# A minibinder for the Gnk2-homologous domain of cysteine-rich repeat secretory protein 1

The target was the Gnk2-homologous domain of Arabidopsis thaliana cysteine-rich repeat secretory protein 1.

Target sequence: TYLLSYCYTSGNYTPNSSYKSNLDTLISVLDSQSSNKGFYSYASGSSPTTTVYGSYLCRGDISSSTCETCISRASKNVFIWCPVQKEAIIWYEECFLRYSSRKI

Starting binder: NILRIIVRQVRKMVRADRRKARSKPKRIRRLFRREVRAIRRVIRMAARARTPAQIGRVLPLFADHRERAQELAAQ

Computed backbone of the complex, before any changes:
Amino acid sequence: TYLLSYCYTSGNYTPNSSYKSNLDTLISVLDSQSSNKGFYSYASGSSPTTTVYGSYLCRGDISSSTCETCISRASKNVFIWCPVQKEAIIWYEECFLRYSSRKI
Amino acid sequence: NILRIIVRQVRKMVRADRRKARSKPKRIRRLFRREVRAIRRVIRMAARARTPAQIGRVLPLFADHRERAQELAAQ
């Protein structure tokens, strides 16, 4: 069940930027881990100005398939809610997913 | 307010994590209790949050402390 999302106004990325590429990679990595792990953290990129940090957390009392479904949904919907923001959080009853330009 | 739903979810998860933490070494239990106290402080902040900016500042604090607490409980 979707609860909320928050799109930070501290900065935006542009569609064809290195930041966007690193963010897509980050989200793909987080999504890929959700079938095996209830928590994962990753940093995507090699430059301080374009590196994207992110994590997800699933509730400890749900199945791995529920976690995977929640994170897959979050991975798509975070961009629907926050299409250009460098920092965002999306929160569900079952999980949350976040990314930022700053280490978390 | 809208954070009430998040607070309810966080409280539920802290209870579940506390049950897991009972079986952990003394150092882990101490660190876990410290994270729970921090979560309680964030809950008080959430009760006072009125503006979008205030809500935005509260959410990463919940995320940070929940991650740390769940990680400790899973050690």

Every structure and binding outcome here came from prediction, and none from measurement.

## G56Y, L59Y and E67S

We began with three binder replacements: G to Y at position 56, L to Y at position 59, and E to S at position 67. They were predicted to destabilize the complex severely, so the starting design remained the parent.

Y56 found new hydrogen bonds to the target backbone. But where L59 had touched target L4, Y6, I89 and W91, Y59 reached only L4. S67 gave up glutamate's packing and traded a salt bridge to target R98 for a hydrogen bond. Either loss could have mattered.

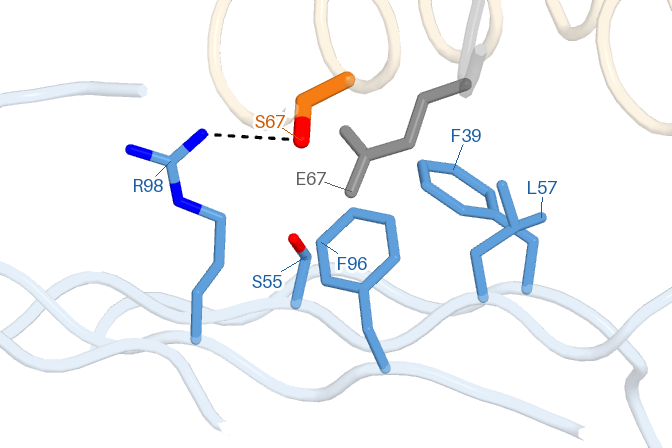
Binder E67S is shown with the old side chain gray, the new one orange, and target F39, S55, L57, F96 and R98 blue. These views use one predicted model apiece and draw its polar contacts as dashes; some don't hold up in repeat predictions, and the text doesn't count them.

## I6L, M13F and Q70A

Next came I to L at position 6, M to F at position 13, and Q to A at position 70. The combination was predicted to be neutral and was not kept.

F13 extended methionine's contact with target R59 to L57, C58 and E94. Meanwhile, L6 let go of target L3, and A70 lost a hydrogen bond to the backbone of target C58. Gains and losses may have cancelled.

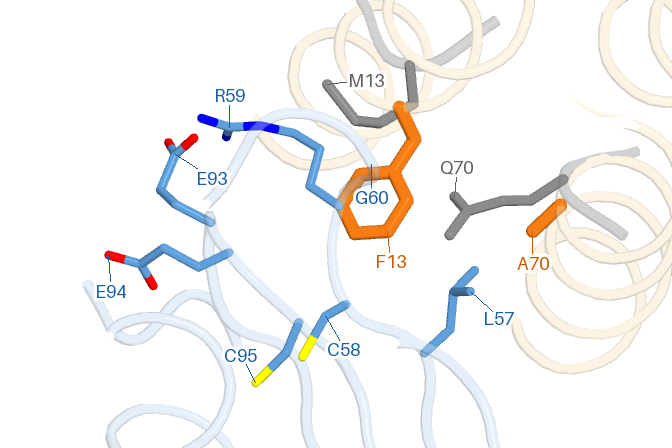
Binder M13F and Q70A appear with target L57, C58, R59 and E94.

## Q9A, I55M and L59Y

This mutant carried Q to A at position 9, I to M at position 55, and L to Y at position 59. It was predicted to bind far more weakly and was discarded.

Its placement was too uncertain for us to read new contacts. In the parent, Q9 had hydrogen-bonded to the backbone of target E93, while I55 only grazed target Y6. Both Y59 mutants had now fared badly, which cast suspicion on that tyrosine without isolating it.

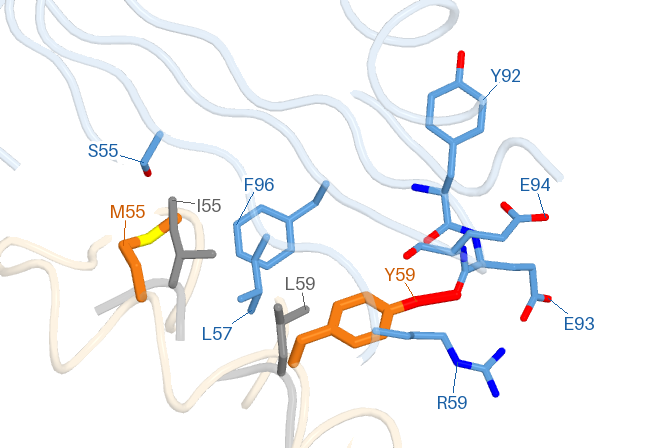
Binder L59Y and I55M are drawn near target L57, R59, E93 and F96, with the old binder overlaid on the new pose.

## I6V and Q70A

With I to V at position 6 and Q to A at position 70, predicted binding was essentially unchanged, and the parent stayed.

The smaller V6 lost target L3 but still lay against L4 and W91, and A70 still touched target L57. Both positions apparently tolerated shorter nonpolar side chains.

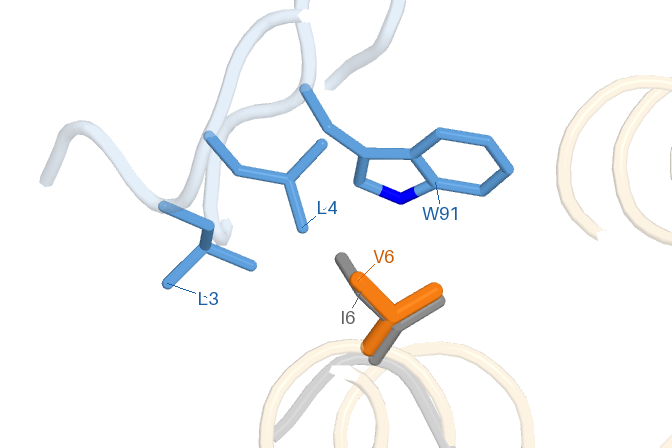
Binder I6V is shown beside target L3, L4 and W91.

## Q70A

On its own, Q to A at position 70 was predicted to be slightly beneficial, and this mutant became the parent.

Alanine kept the packing against target L57 and gave up glutamine's hydrogen bond to the C58 backbone. Elsewhere, binder Q9 gained contact with target W91. The lost bond may have been worth little, since a flexible polar side chain must shed water and freedom to form one.

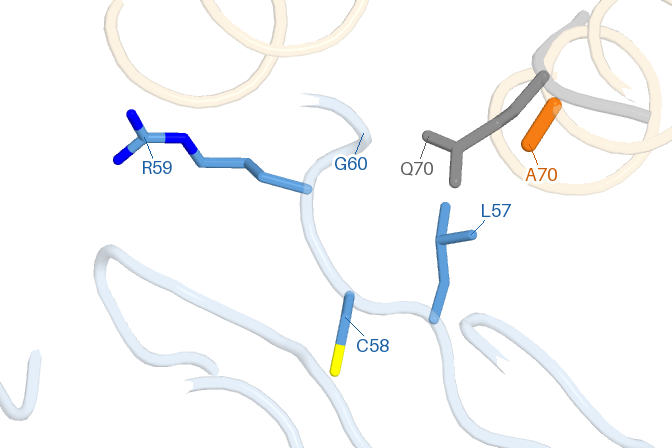
Binder Q70A is shown beside target L57, C58, R59 and G60.

## V10Y and A63E

Replacing V with Y at position 10 and A with E at position 63 was predicted to diminish binding sharply. Neither was kept.

No reliable binding mode emerged. V10 had only brushed target W91, while A63 sat against target F96 and R98. Glutamate might have seemed a natural partner for that arginine, but either larger side chain could have crowded the interface.

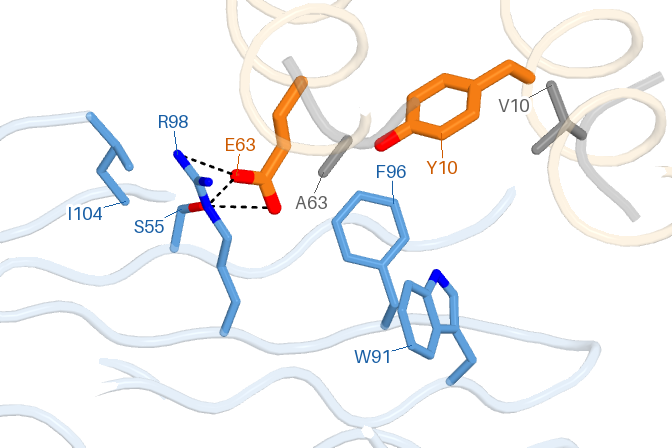
Binder A63E and V10Y appear with target W91, F96 and R98.

## Q9W, P60I and E67H

Here we had Q to W at position 9, P to I at position 60, and E to H at position 67. The modelled interface deteriorated greatly, and the parent stood.

W9 spread over target L3, R59 and W91 through F96, so extra contact was no guarantee of improvement. I60 lost target I89, and H67 lost glutamate's hydrogen bond to target S55 and salt bridge to R98. Binder K12 also lost its salt bridge to target E93. Those polar losses plausibly outweighed the added packing.

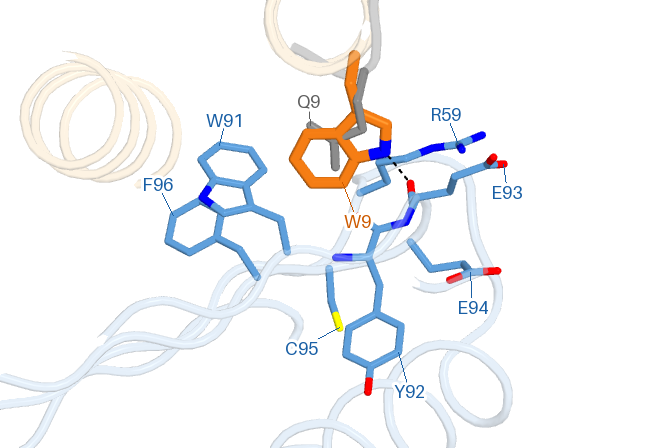
Binder Q9W is drawn against target R59 and W91 through F96.

## Q9Y

The single replacement Q to Y at position 9 was predicted to be deleterious and was dropped.

Glutamine had hydrogen-bonded to target W91 and the backbone of Y92 and E93. Tyrosine bonded to the E93 side chain instead, and binder K12 lost its salt bridge there. The ring seemed poorly shaped to bring a polar group to the target backbone.

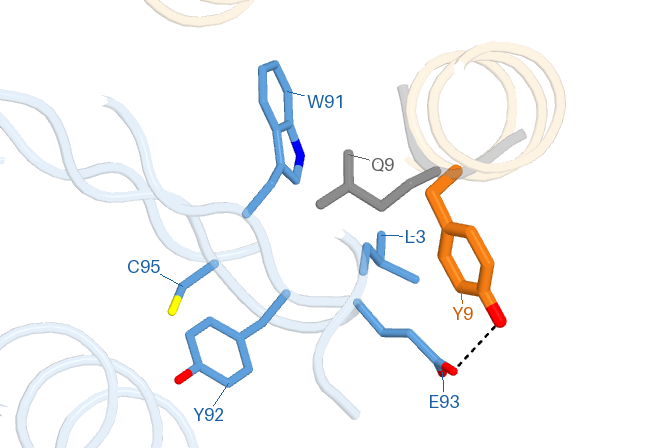
Binder Q9Y appears among target L3, W91, Y92 and E93.

## L59V

Changing L to V at position 59 was predicted to destabilize the complex, so leucine stayed.

Leucine had spanned target L4, Y6 and W91, whereas valine no longer reached L4. Binder Q9 also lost hydrogen bonds. Being hydrophobic was apparently insufficient here without leucine's length and shape.

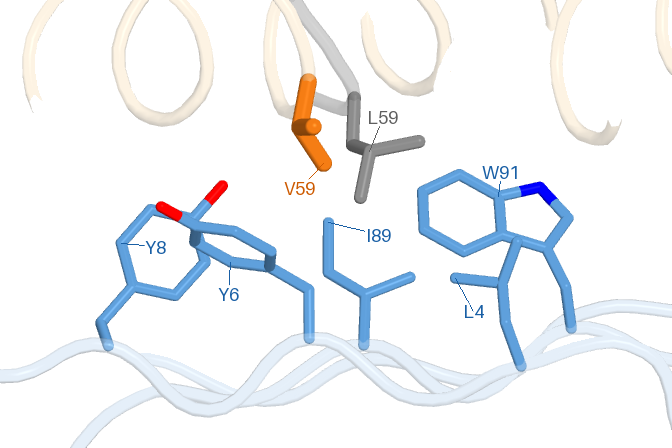
Binder L59V is shown with target L4, Y6, I89 and W91.

## I5A, Q9D and L59V

This mutant combined I to A at position 5, Q to D at position 9, and L to V at position 59. It was predicted to bind much more weakly and was set aside.

It could not be placed with confidence. Beyond the cost already seen for V59, alanine may have removed I5's packing against target L3, and D9 would have brought a negative charge toward target E93.

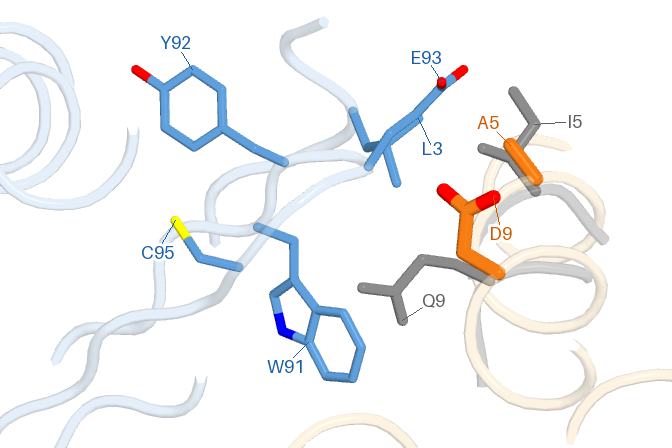
Binder Q9D and I5A are drawn near target L3, W91 and E93.

## R66L and E71R

Then came R to L at position 66 and E to R at position 71. The pair was predicted to boost binding greatly, giving us a new parent.

R66 had rested on target L57, while L66 lay against W91 and F96. Binder V10 and M13 also gained contact with those respective rings. Position 71 touched target F39 before and after. Covering aromatic surface with leucine in place of a charged residue was a plausible explanation, although the two replacements were not separated.

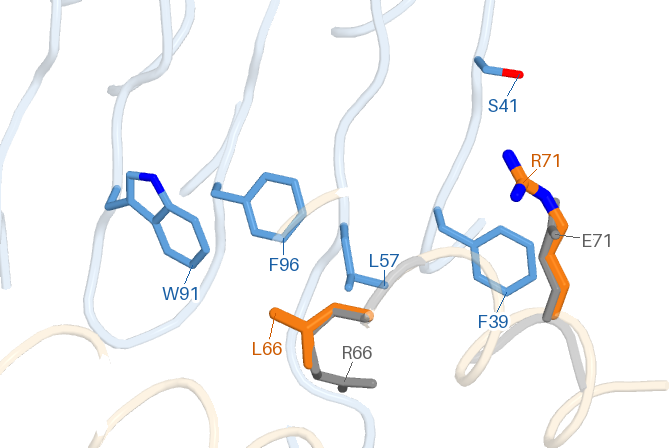
Binder R66L and E71R appear with target F39, L57, W91 and F96.

## K20N and L66I

With K to N at position 20 and L to I at position 66, the modelled interface deteriorated, and the parent was retained.

The shorter N20 lost lysine's hydrogen bond to the backbone of target G60. I66 kept target W91 but exchanged F96 for L57. Either the reduced reach or the altered branching could have been responsible.

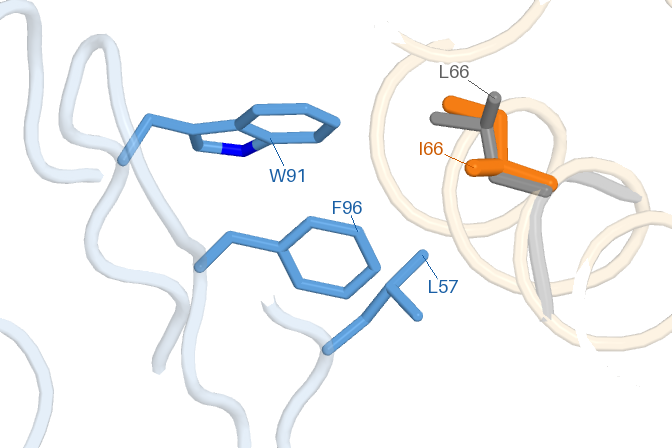
Binder L66I is shown beside target L57, W91 and F96.

## Q9N, A53E and R71E

Together, Q to N at position 9, A to E at position 53, and R to E at position 71 were predicted to be neutral. They were not carried forward.

N9 still hydrogen-bonded to the target, now through W91 and the E93 backbone. Position 53 stayed at the margin, and E71 kept target F39. Undoing R71 at no evident cost hinted that L66 had supplied most of the earlier gain.

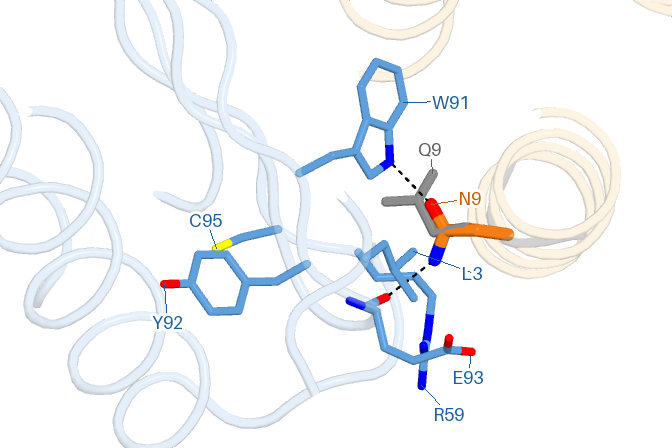
Binder Q9N is drawn among target L3, W91, Y92 and E93.

## I5K, P52I and G56S

The next mutant had I to K at position 5, P to I at position 52, and G to S at position 56. These were predicted to be strongly deleterious and were rejected.

K5 added a salt bridge to target E93. However, the binder backbone at positions 52 and 56 lost its hydrogen bonds to target Y6 and Y8. Proline and glycine may have allowed a close approach to those tyrosines that their replacements obstructed.

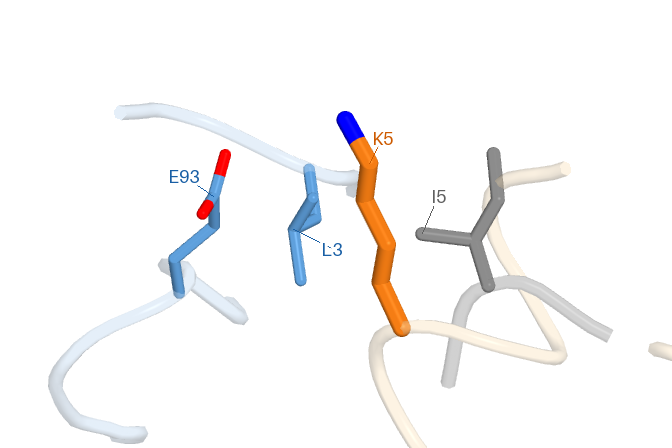
Binder I5K is shown with target L3 and E93.

## P60D and A70V

P to D at position 60 and A to V at position 70 left predicted binding about level, so the parent continued.

D60 exchanged proline's contact with target I89 for a hydrogen bond to Y8 and a salt bridge to R102, but it also approached the negative target E87. V70 added target L57 to F39. Repulsion and the cost of dehydrating aspartate may have offset the gains.

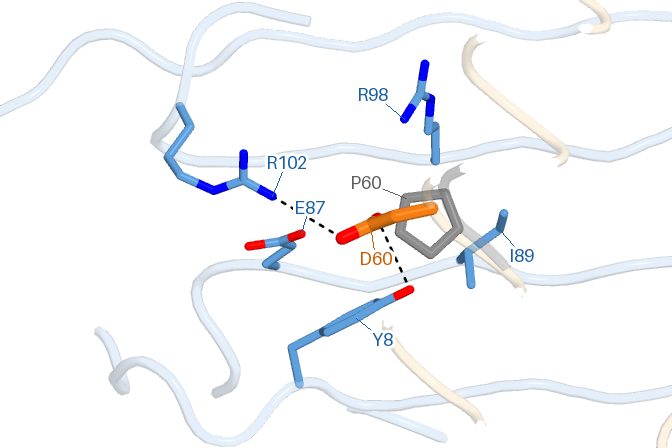
Binder P60D appears with target Y8, E87, I89 and R102.

## P52V, E67Y and A70F

This mutant brought P to V at position 52, E to Y at position 67, and A to F at position 70. It was predicted to bind slightly more weakly and was not adopted.

V52 preserved the backbone hydrogen bond to target Y6, so that bond did not require proline. Y67 lost the salt bridge to target R98 but bonded to S41, and F70 covered target G38, F39 and L57. These new contacts perhaps made up part of the loss.

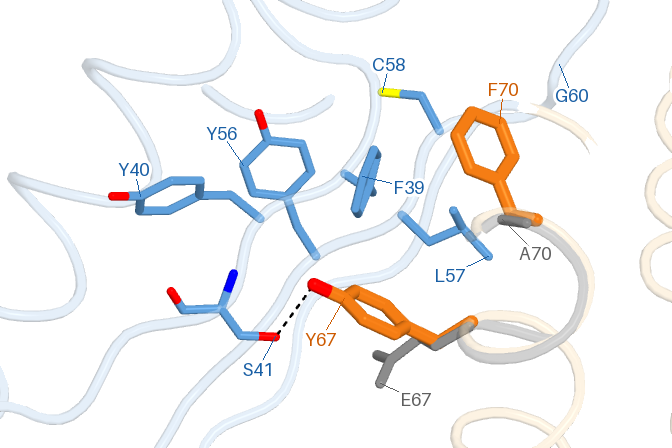
Binder E67Y and A70F are drawn against target F39, Y40, S41 and L57.

## I2P, I6V and Q9S

I to P at position 2, I to V at position 6, and Q to S at position 9 were predicted to stabilize the complex slightly. All three were kept.

Position 2 remained peripheral, and V6 released target L3 while holding L4 and W91. Where Q9 had bonded to the backbone of target Y92, S9 bonded to target W91 and the E93 backbone. Serine may have made such bonds with less loss of flexibility, though its contribution was not isolated.

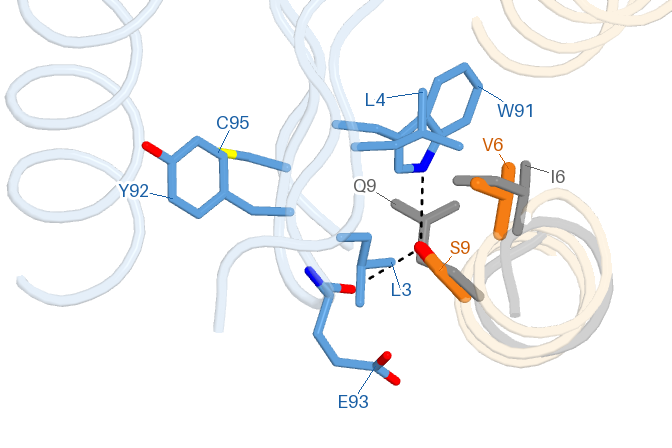
Binder Q9S and I6V appear with target L3, L4, W91 and E93.

## I2P, I6V, Q9S, R66L, Q70A and E71R together

That mutant was the best overall. With these six replacements, it was predicted to bind far more tightly than the starting design.

Final binder: NPLRIVVRSVRKMVRADRRKARSKPKRIRRLFRREVRAIRRVIRMAARARTPAQIGRVLPLFADHLERAARLAAQ

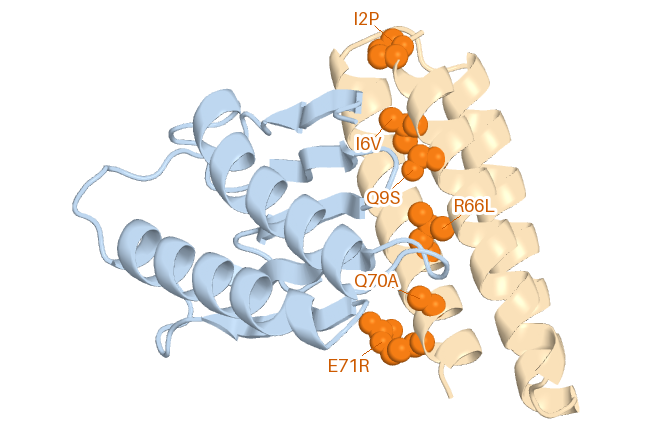
The whole final complex is shown with the target pale blue, the binder pale orange, and side chains that differ from the start as orange spheres.

So what did this target want? The predictions favored a hydrophobic core from the binder's first and third helices, built around target W91. Leucine at binder position 59 bridged target L4, Y6 and W91, and leucine at 66 covered target W91 and F96. Binder F62, M13, I5 and an aliphatic residue at 6 extended that surface.

Around the core, they favored a modest, uncharged polar residue at binder position 9, whether serine, asparagine or glutamine. They also favored keeping E67 paired with target S55 and R98. Binder K12, R19 and D64 formed salt bridges to target E93, D61 and R98, respectively, and binder K20 reached the target G60 backbone. The best designs stayed small at binder positions 56, 63 and 70.

The clearest things to avoid were tyrosine at binder position 9 and valine at 59, each predicted to weaken binding alone. Evidence from combined replacements also argued against aspartate or tryptophan at 9, tyrosine at 59, larger residues at 56 or 63, and giving up glutamate at 67.